# Side-chain replacements in a minibinder against a bacterial Mrr domain protein

The site on this target, a bacterial type IV restriction endonuclease Mrr domain-containing protein, is largely helical and mixes aromatic and aliphatic side chains with charged ones. The chemical problem is to cover its nonpolar surface closely while accommodating the polar groups around it.

Target sequence: MFRDPTTYYLIKGILQAENDSKQRLGQKFADCLNLTPGSEGPDDGVDGSTYFEGKNIHFQSKLSSKPLDKDEARKYYSDIKYHQADVSIMLSGVGYKETFKERLYGHPDIHQVVIHLLTLQDLFENTEAFQNALKYLPPLEKLEGIVKSQAD

Starting binder, 65 residues: MAKLTPEEREERRRKSRERVRRFREAERRYEAGEVDLDEVAKAFAAVLKDDDGPVFKRFRIERRR

Structure prediction before any mutation:
Amino acid sequence: MFRDPTTYYLIKGILQAENDSKQRLGQKFADCLNLTPGSEGPDDGVDGSTYFEGKNIHFQSKLSSKPLDKDEARKYYSDIKYHQADVSIMLSGVGYKETFKERLYGHPDIHQVVIHLLTLQDLFENTEAFQNALKYLPPLEKLEGIVKSQAD
Amino acid sequence: MAKLTPEEREERRRKSRERVRRFREAERRYEAGEVDLDEVAKAFAAVLKDDDGPVFKRFRIERRR
């Protein structure tokens, strides 16, 4: 299926945004998902988290214009363990290399964590992958658009 | 890192509203065939710049009800 024009320019605009903007956006996505925002400092390995139905829920974004590679998988695994995640949702800009998945899922204990690897397209097109991840989160309040029509 | 005065915060908001207006103009020009989607994306990236956080436009996540 082809992406609609709105999804295209939303993703393209995000991918070319400054790093500060991408970092704020990651925390904004966490807020839209009704998660507790991560700690103040950058690079603490979490943009949002919550404790829900007896599980530690972890959310992180990496909005790179390139697919995430195995070095990012190493960092992601470390973050999952550090934050003691039972469920982890990753939001990438454009996806994941096969070497990312091989490295991540090659860790012996990773099967203990429910992992959802998402892209911006999954979010904006509300794909089945995104819907499956939402099943592990507290019920969402109605989400408004990321870019709002100027009310006044 | 200095805190902004009320006047400086208001000027930031005015500039943010201007960037949103330019983004909407780019959208309208795209629909009229005057610019391509890359121009719209560029204008959207500007909206993300100095704001405290962007708001989704035209794309909503609904869970039922």
């Amino acid at each position: 299926m082809f992406r609609d024009p709105t999804t295209y320019y939303l993703i393209k605009g995000i991918l070319q945004a400054e790093n500060d903007s991408k970092q704020r956006l990651g925390q904004k996505f966490a807020d839209c998902l009704n998660l507790t925002p991560g700690s103040e400092g950058p690079d603490d390995g979490v943009d949002g988290s919550t404790y829900f139905e007896g599980k530690n829920i972890h959310f992180q974004s990496k909005l790179s214009s390139k697919p995430l590679d195995k070095d990012e998988a190493r960092k992601y695994y470390s973050d999952i363990k550090y934050h003691q995640a039972d469920v982890s949702i990753m939001l990438s800009g454009v996806g994941y290399k096969e070497t990312f998945k091989e490295r991540l899922y090659g860790h012996p204990d990773i099967h203990q964590v429910v992992i959802h690897l998402l892209t911006l397209q999954d979010l904006f097109e509300n794909t089945e992958a995104f819907q499956n991840a939402l099943k592990y989160l507290p019920p969402l309040e109605k989400l408004e658009g990321i870019v709002k029509s100027q009310a006044d | 890192m200095a805190k902004l005065t009320p006047e400086e915060r208001e000027e930031r908001r005015r500039k943010s509203r201007e960037r949103v207006r330019r983004f909407r103009e780019a959208e309208r020009r795209y629909e009229a065939g005057e610019v391509d989607l890359d121009e719209v994306a560029k204008a959207f990236a500007a909206v993300l710049k100095d704001d405290d956080g962007p708001v989704f436009k035209r794309f909503r996540i609904e869970r039922r009800r």

All structures and binding effects here are computational predictions, with no experimental measurement behind them. Each candidate carries one replacement in the binder and is compared with the reference, the best design so far, which is initially the starting binder.

## Candidate 1: F59N

F59N, in helix 3, is predicted to be tolerated. Phe59 rests against target Phe124, whereas the smaller, polar Asn finds no lasting partner. The binder shifts, and its Arg63 leaves target Leu140. The aromatic contact appears dispensable, but the reference is unchanged.

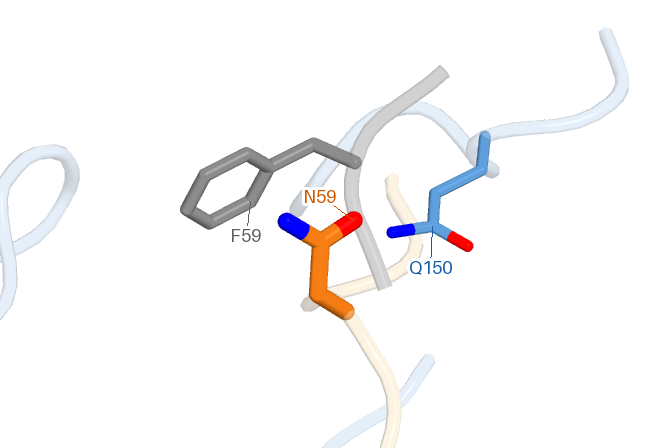
F59N near target Gln150, with the old binder overlaid on the new pose; close-ups show the old side chain in gray, the new in orange and target residues in blue. Only one of the repeated predictions is pictured each time, with dashes for its possible hydrogen bonds; the text counts only contacts that most of the models share.

## Candidate 2: K57A

Predicted affinity is essentially unchanged by K57A. Lys57, in helix 3, only grazes target Gly145 and Ile146, and Ala makes no persistent contact as the binder repositions. There is probably little to lose here, and the reference stays.

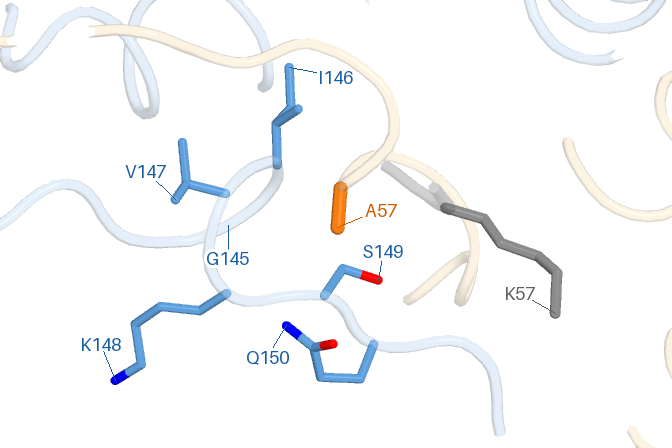
K57A beside the target stretch from Gly145 to Gln150.

## Candidate 3: Y30L

With Y30L, the binder is far less likely to bind, by the model. Tyr30, in helix 1, lies against target Pro5, and the Leu variant cannot be placed with confidence. Aromatic rings pack well on proline, and Leu may lack the necessary reach and flat face.

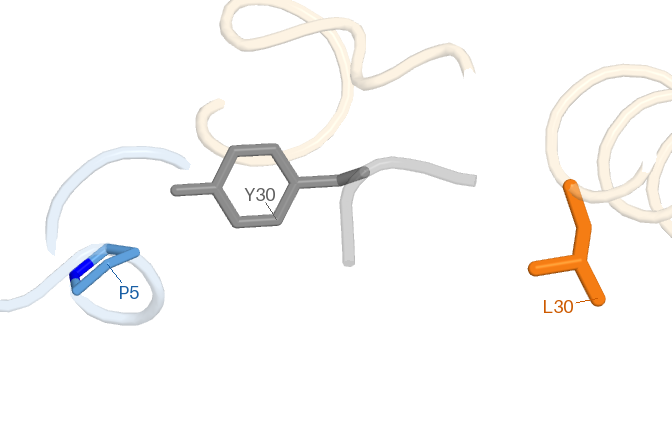
Y30L at target Pro5, with the variant overlaid on the earlier design's pose.

## Candidate 4: I61K

I61K leaves predicted affinity about level. Ile61, in the terminal loop, touches target Phe130 and Leu143, and the charged Lys keeps neither contact. In the shifted pose, binder Asp52 packs against target Leu25 and Lys28 and forms a salt bridge with the latter, which may offset the loss. The reference stands.

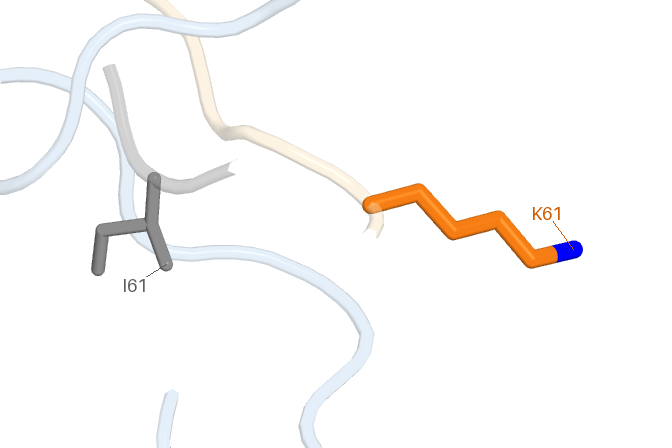
I61K, with the old binder overlaid on the new pose and no target residue close enough to draw.

## Candidate 5: V55I

The model predicts that V55I is tolerated. Val55, in helix 3, contacts target Ile146, but the larger Ile has no stable partner. The binder moves, and its Ile61 gains target Leu134. This end of the interface seems able to trade contacts without net benefit, and Val is kept.

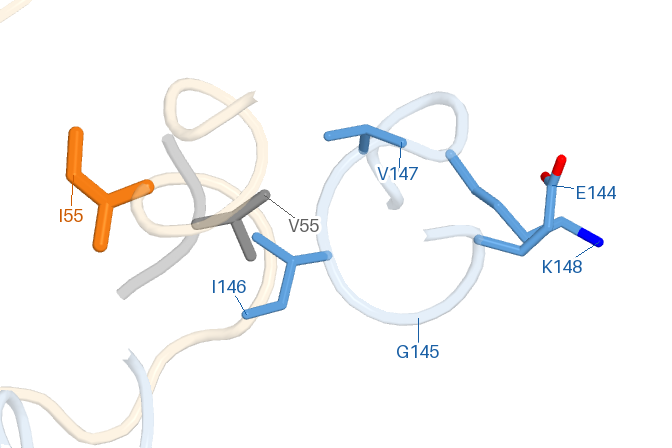
V55I beside the target stretch from Glu144 to Lys148.

## Candidate 6: F44I

F44I is predicted to be severely damaging. Phe44, in helix 2, covers target Leu10 and Gly13, while the Ile variant has no reliable binding geometry. Ile is still hydrophobic, so shape is the likelier problem: branching at the β-carbon puts bulk beside the backbone, where the helices approach closely.

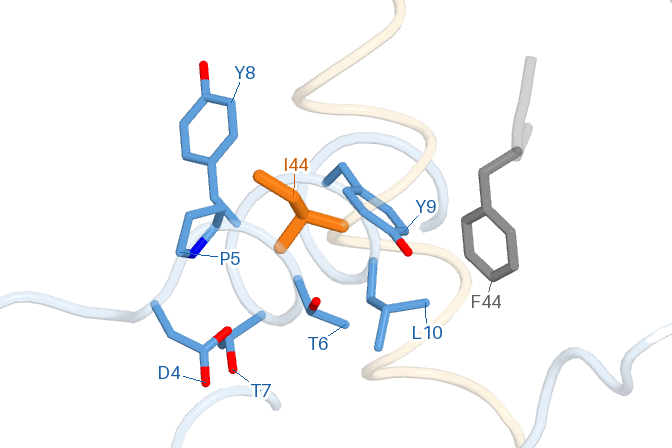
F44I near target Asp4 to Leu10, with the variant overlaid on the earlier design's pose.

## Candidate 7: V40H

Predicted affinity decreases sharply with V40H. Val40, in helix 2, sits against the ring of target Tyr9, and with His the complex becomes uncertain. A larger, polar imidazole plausibly fits poorly in a space suited to a compact hydrocarbon.

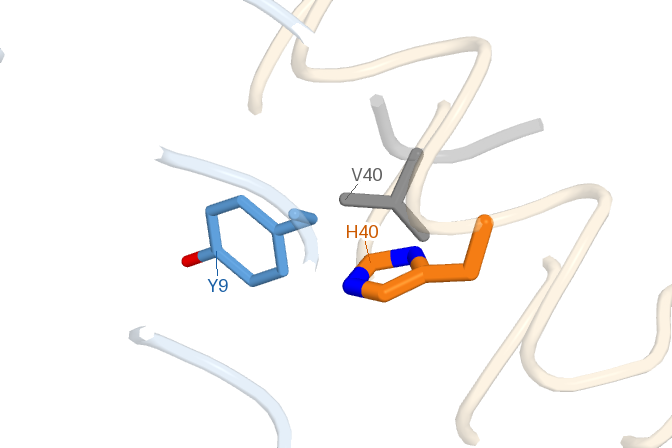
V40H at target Tyr9, with the variant overlaid on the earlier design's pose.

## Candidate 8: L48R

L48R makes the binder much less likely to bind, by the model. Leu48, in helix 2, packs against target Ile14, and its backbone hydrogen-bonds to target Ser21 and Arg24. No dependable pose emerges with Arg, which probably spoils the nonpolar fit and brings positive charge near target Arg24.

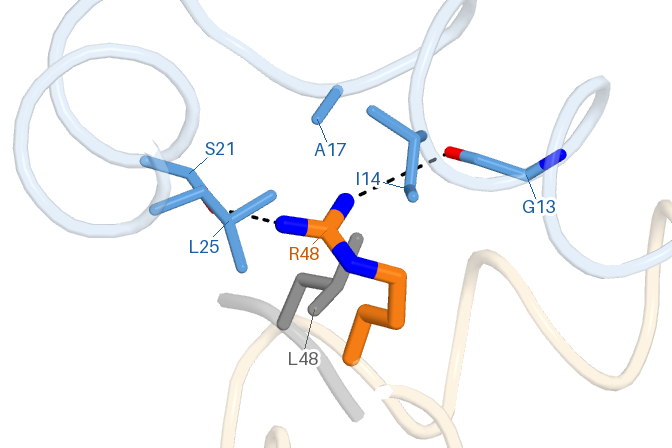
L48R among target Gly13, Ile14, Ala17, Ser21 and Leu25.

## Candidate 9: F59M

F59M has no appreciable effect on predicted affinity. The flexible Met preserves the contact of Phe59 with target Phe124 and also reaches target Phe29. Since polar Asn is tolerated too, this position appears permissive, and the reference retains Phe.

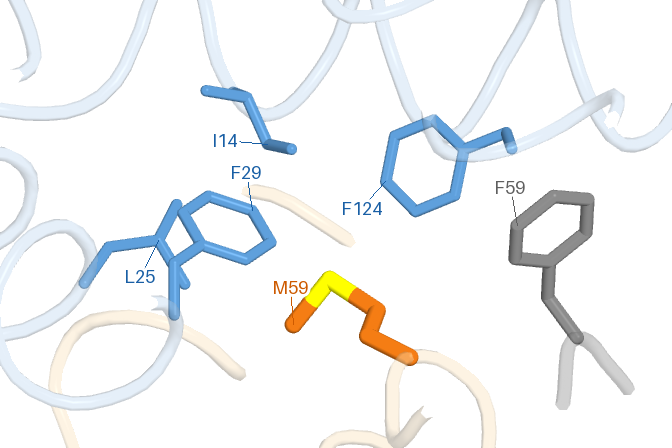
F59M near target Ile14, Leu25, Phe29 and Phe124, with the old binder overlaid on the new pose.

## Candidate 10: L37F

L37F is predicted to be damaging. Leu37, in helix 2, meets target Pro5 and Tyr8; Phe instead meets Tyr8, Tyr9 and Lys12. Binder Tyr30 gains target Tyr9, and binder Asp38 exchanges its hydrogen bond to target Tyr8 for a salt bridge with Lys12. The ring may disturb a fit that the new contacts cannot replace.

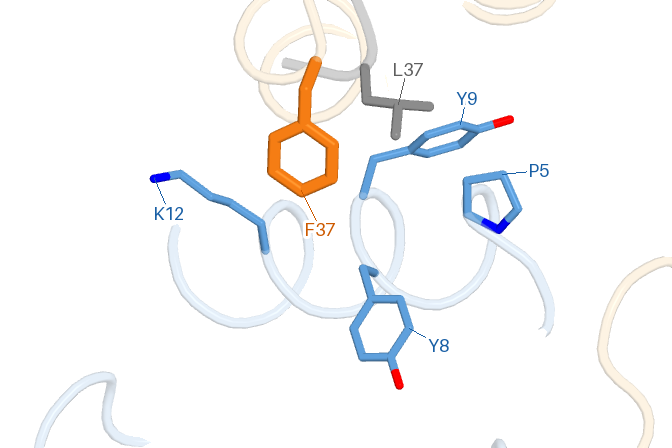
L37F among target Pro5, Tyr8, Tyr9 and Lys12.

## Candidate 11: D38N

D38N lowers predicted affinity. In helix 2, Asn maintains the hydrogen bond that Asp38 makes to target Tyr8. The pose changes: binder Asp51 pairs with target Arg24, Phe59 reaches target Cys32, and Arg63 loses target Leu140. These contacts do not clearly explain the decrease, although removing a negative charge near target Lys12 may contribute.

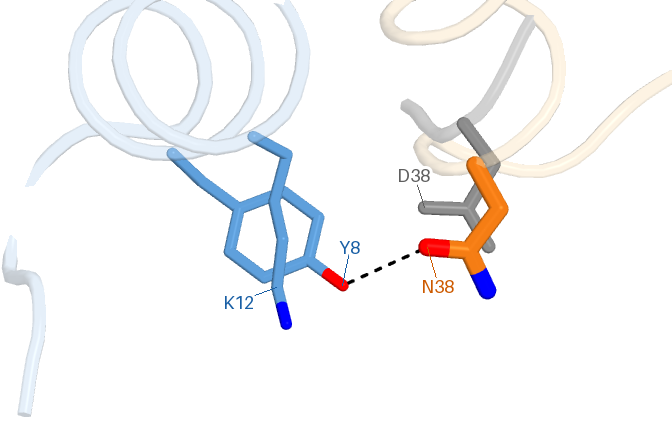
D38N beside target Tyr8 and Lys12.

## Candidate 12: F56M

F56M is predicted to be advantageous. Phe56, in helix 3, has no sustained target contact, whereas Met lies against target Lys28 and Phe29. The binder resettles, bringing its Val55 onto target Ile14, Leu25 and Phe29 while Arg63 releases target Leu140. A flexible side chain may let helix 3 seat more closely on this hydrophobic patch. This candidate becomes the reference.

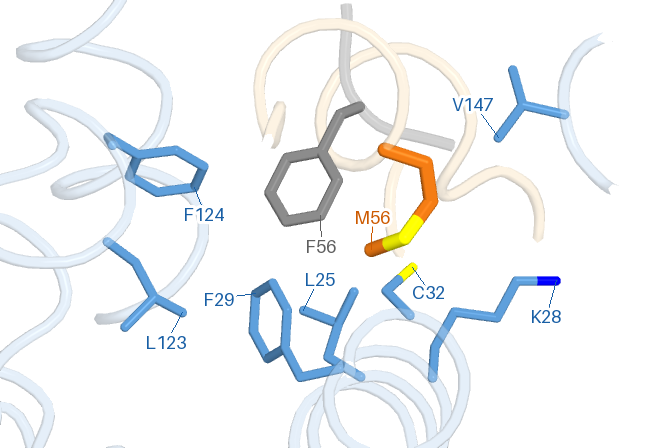
F56M with target Leu25, Lys28, Phe29, Cys32 and nearby residues.

## Candidate 13: A45V

A45V causes a large decrease in predicted affinity. Ala45, in helix 2, faces target Gly13 and Gln16, and the Val variant is not confidently positioned. Glycine allows a neighbouring helix to come very close, probably leaving no room for added methyl groups.

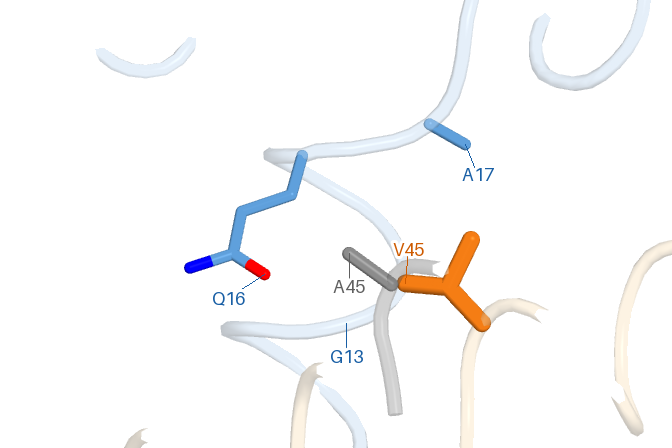
A45V opposite target Gly13, Gln16 and Ala17.

## Candidate 14: L48A

By the model, the L48A candidate is far less likely to bind. In the current reference, Leu48 fits among target Ile14, Ala17 and Leu25, with its backbone bonded to Ser21 and Arg24. Ala yields no convincing complex, suggesting that this pocket needs nonpolar bulk to fill it.

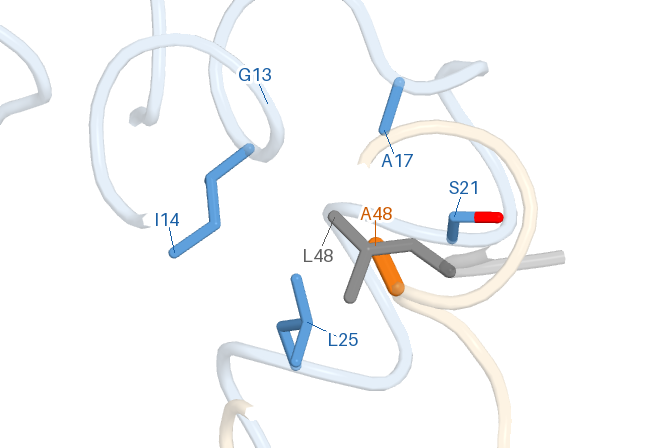
L48A among target Gly13, Ile14, Ala17, Ser21 and Leu25.

## Candidate 15: L48K

L48K is predicted to be strongly damaging. The packing of Leu48 on target Ile14, Ala17 and Leu25 gives way to an uncertain pose. Lys has a long hydrocarbon stem but, like Arg, ends in a charge that is probably costly to bury here.

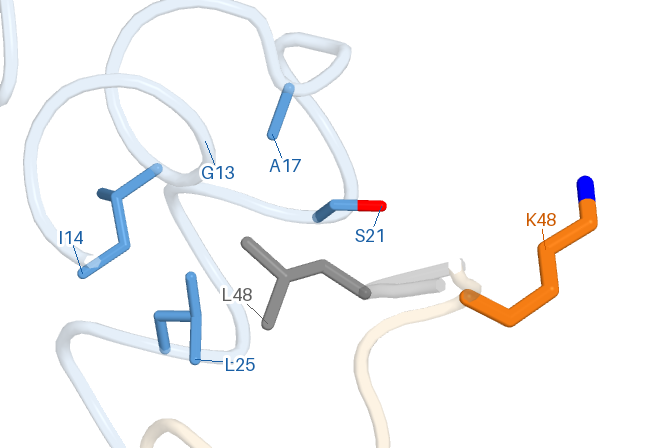
L48K among target Gly13, Ile14, Ala17, Ser21 and Leu25.

## Candidate 16: K49Q

Predicted affinity decreases with K49Q. Lys49, in helix 2, forms a salt bridge with target Glu18 and a backbone hydrogen bond to target Arg24; neutral Gln keeps only the latter. Binder Asp51 gains a salt bridge with target Arg24, while binder Val55 loses target Phe29. The missing charge pair with Glu18 is a plausible cause.

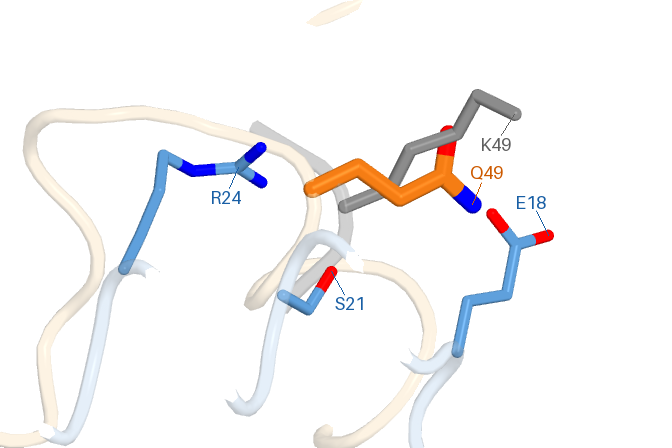
K49Q near target Glu18, Ser21 and Arg24.

## Candidate 17: F44L

Predicted affinity increases with F44L. In the reference, Phe44 packs only on target Leu10, while Leu engages Tyr9, Leu10 and Gly13. Leu branches farther from the backbone than Ile and is smaller than Phe, which may suit this tight space, although Ile is tested only before F56M. This candidate becomes the reference, carrying F56M and F44L.

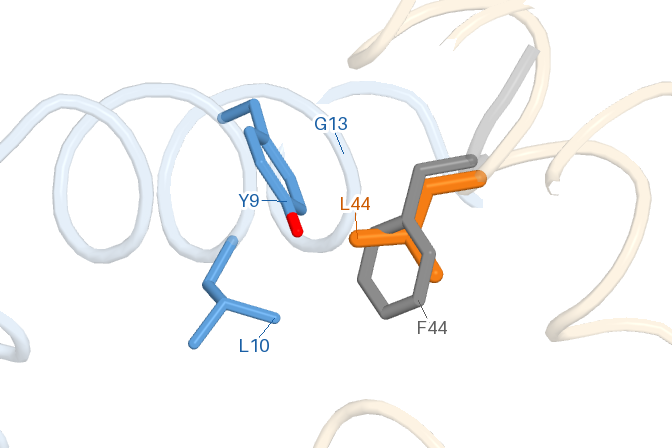
F44L against target Tyr9, Leu10 and Gly13.

## Candidate 18: L48A

Applied to this reference, L48A is predicted to be damaging, though less severely than before. Leu48 packs on target Ile14 and Ala17 and hydrogen-bonds through its backbone to Ser21 and Arg24; Ala merely brushes Ala17 and Leu25.

The binder shifts, losing the contacts of its Tyr30 with target Pro5, Asp52 with target Lys28, and Lys49 backbone with target Arg24. New contacts of binder Glu27, Asp38 and Lys49 with target Tyr9, Lys12 and Ser21, respectively, apparently cannot compensate for the underfilled pocket. Leu48 is retained.

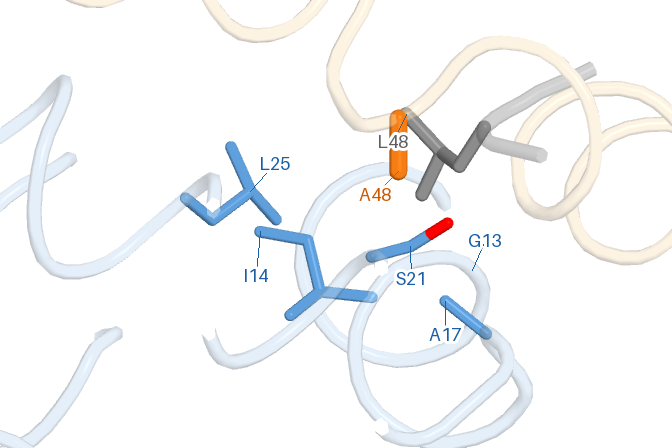
L48A in the updated reference, among target Gly13, Ile14, Ala17, Ser21 and Leu25.

## The final design

The best design is candidate 17, combining F56M and F44L. It has a confidently modelled interface and is far more likely to bind than the starting binder, by the model.

Final sequence: MAKLTPEEREERRRKSRERVRRFREAERRYEAGEVDLDEVAKALAAVLKDDDGPVMKRFRIERRR

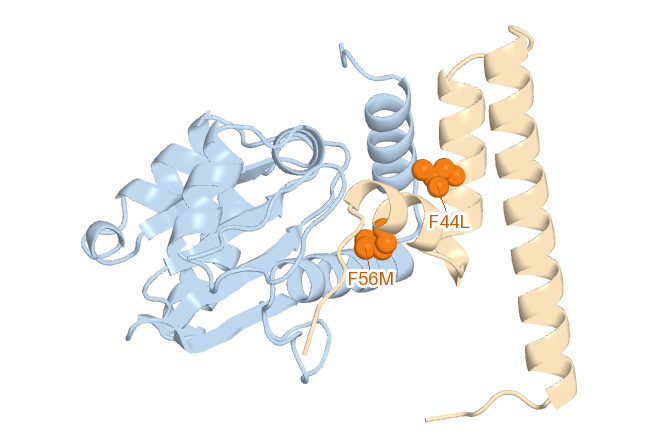
The final complex, with the target in pale blue, the binder in pale orange and the side chains that differ from the start as orange spheres.

## What the predictions favor

Binder helix 2 carries the core of the interface. The predictions favor Leu37 against target Pro5 and Tyr8, compact Val40 against Tyr9, Leu44 over Tyr9, Leu10 and Gly13, small Ala45 opposite Gly13, and Leu48 against Ile14 and Ala17. Around this core, they favor aromatic binder Tyr30 on target Pro5, acidic Asp38 beside target Tyr8, and basic Lys49 paired with target Glu18.

In helix 3, flexible Met56 is favored against target Lys28 and Phe29, with binder Val55 covering target Ile14, Leu25, Phe29 and Phe124. Binder positions 55, 57, 59 and 61 tolerate the replacements tried, but those tests precede F56M and may not hold in the final pose.

The predictions argue against extra bulk at binder positions 37, 40 and 45, β-branching at 44, truncation or positive charge at 48, loss of the ring at 30, and neutralizing 38 or 49. Overall, they favor nonpolar side chains closely matched in shape to the target's helices, bordered by complementary charges.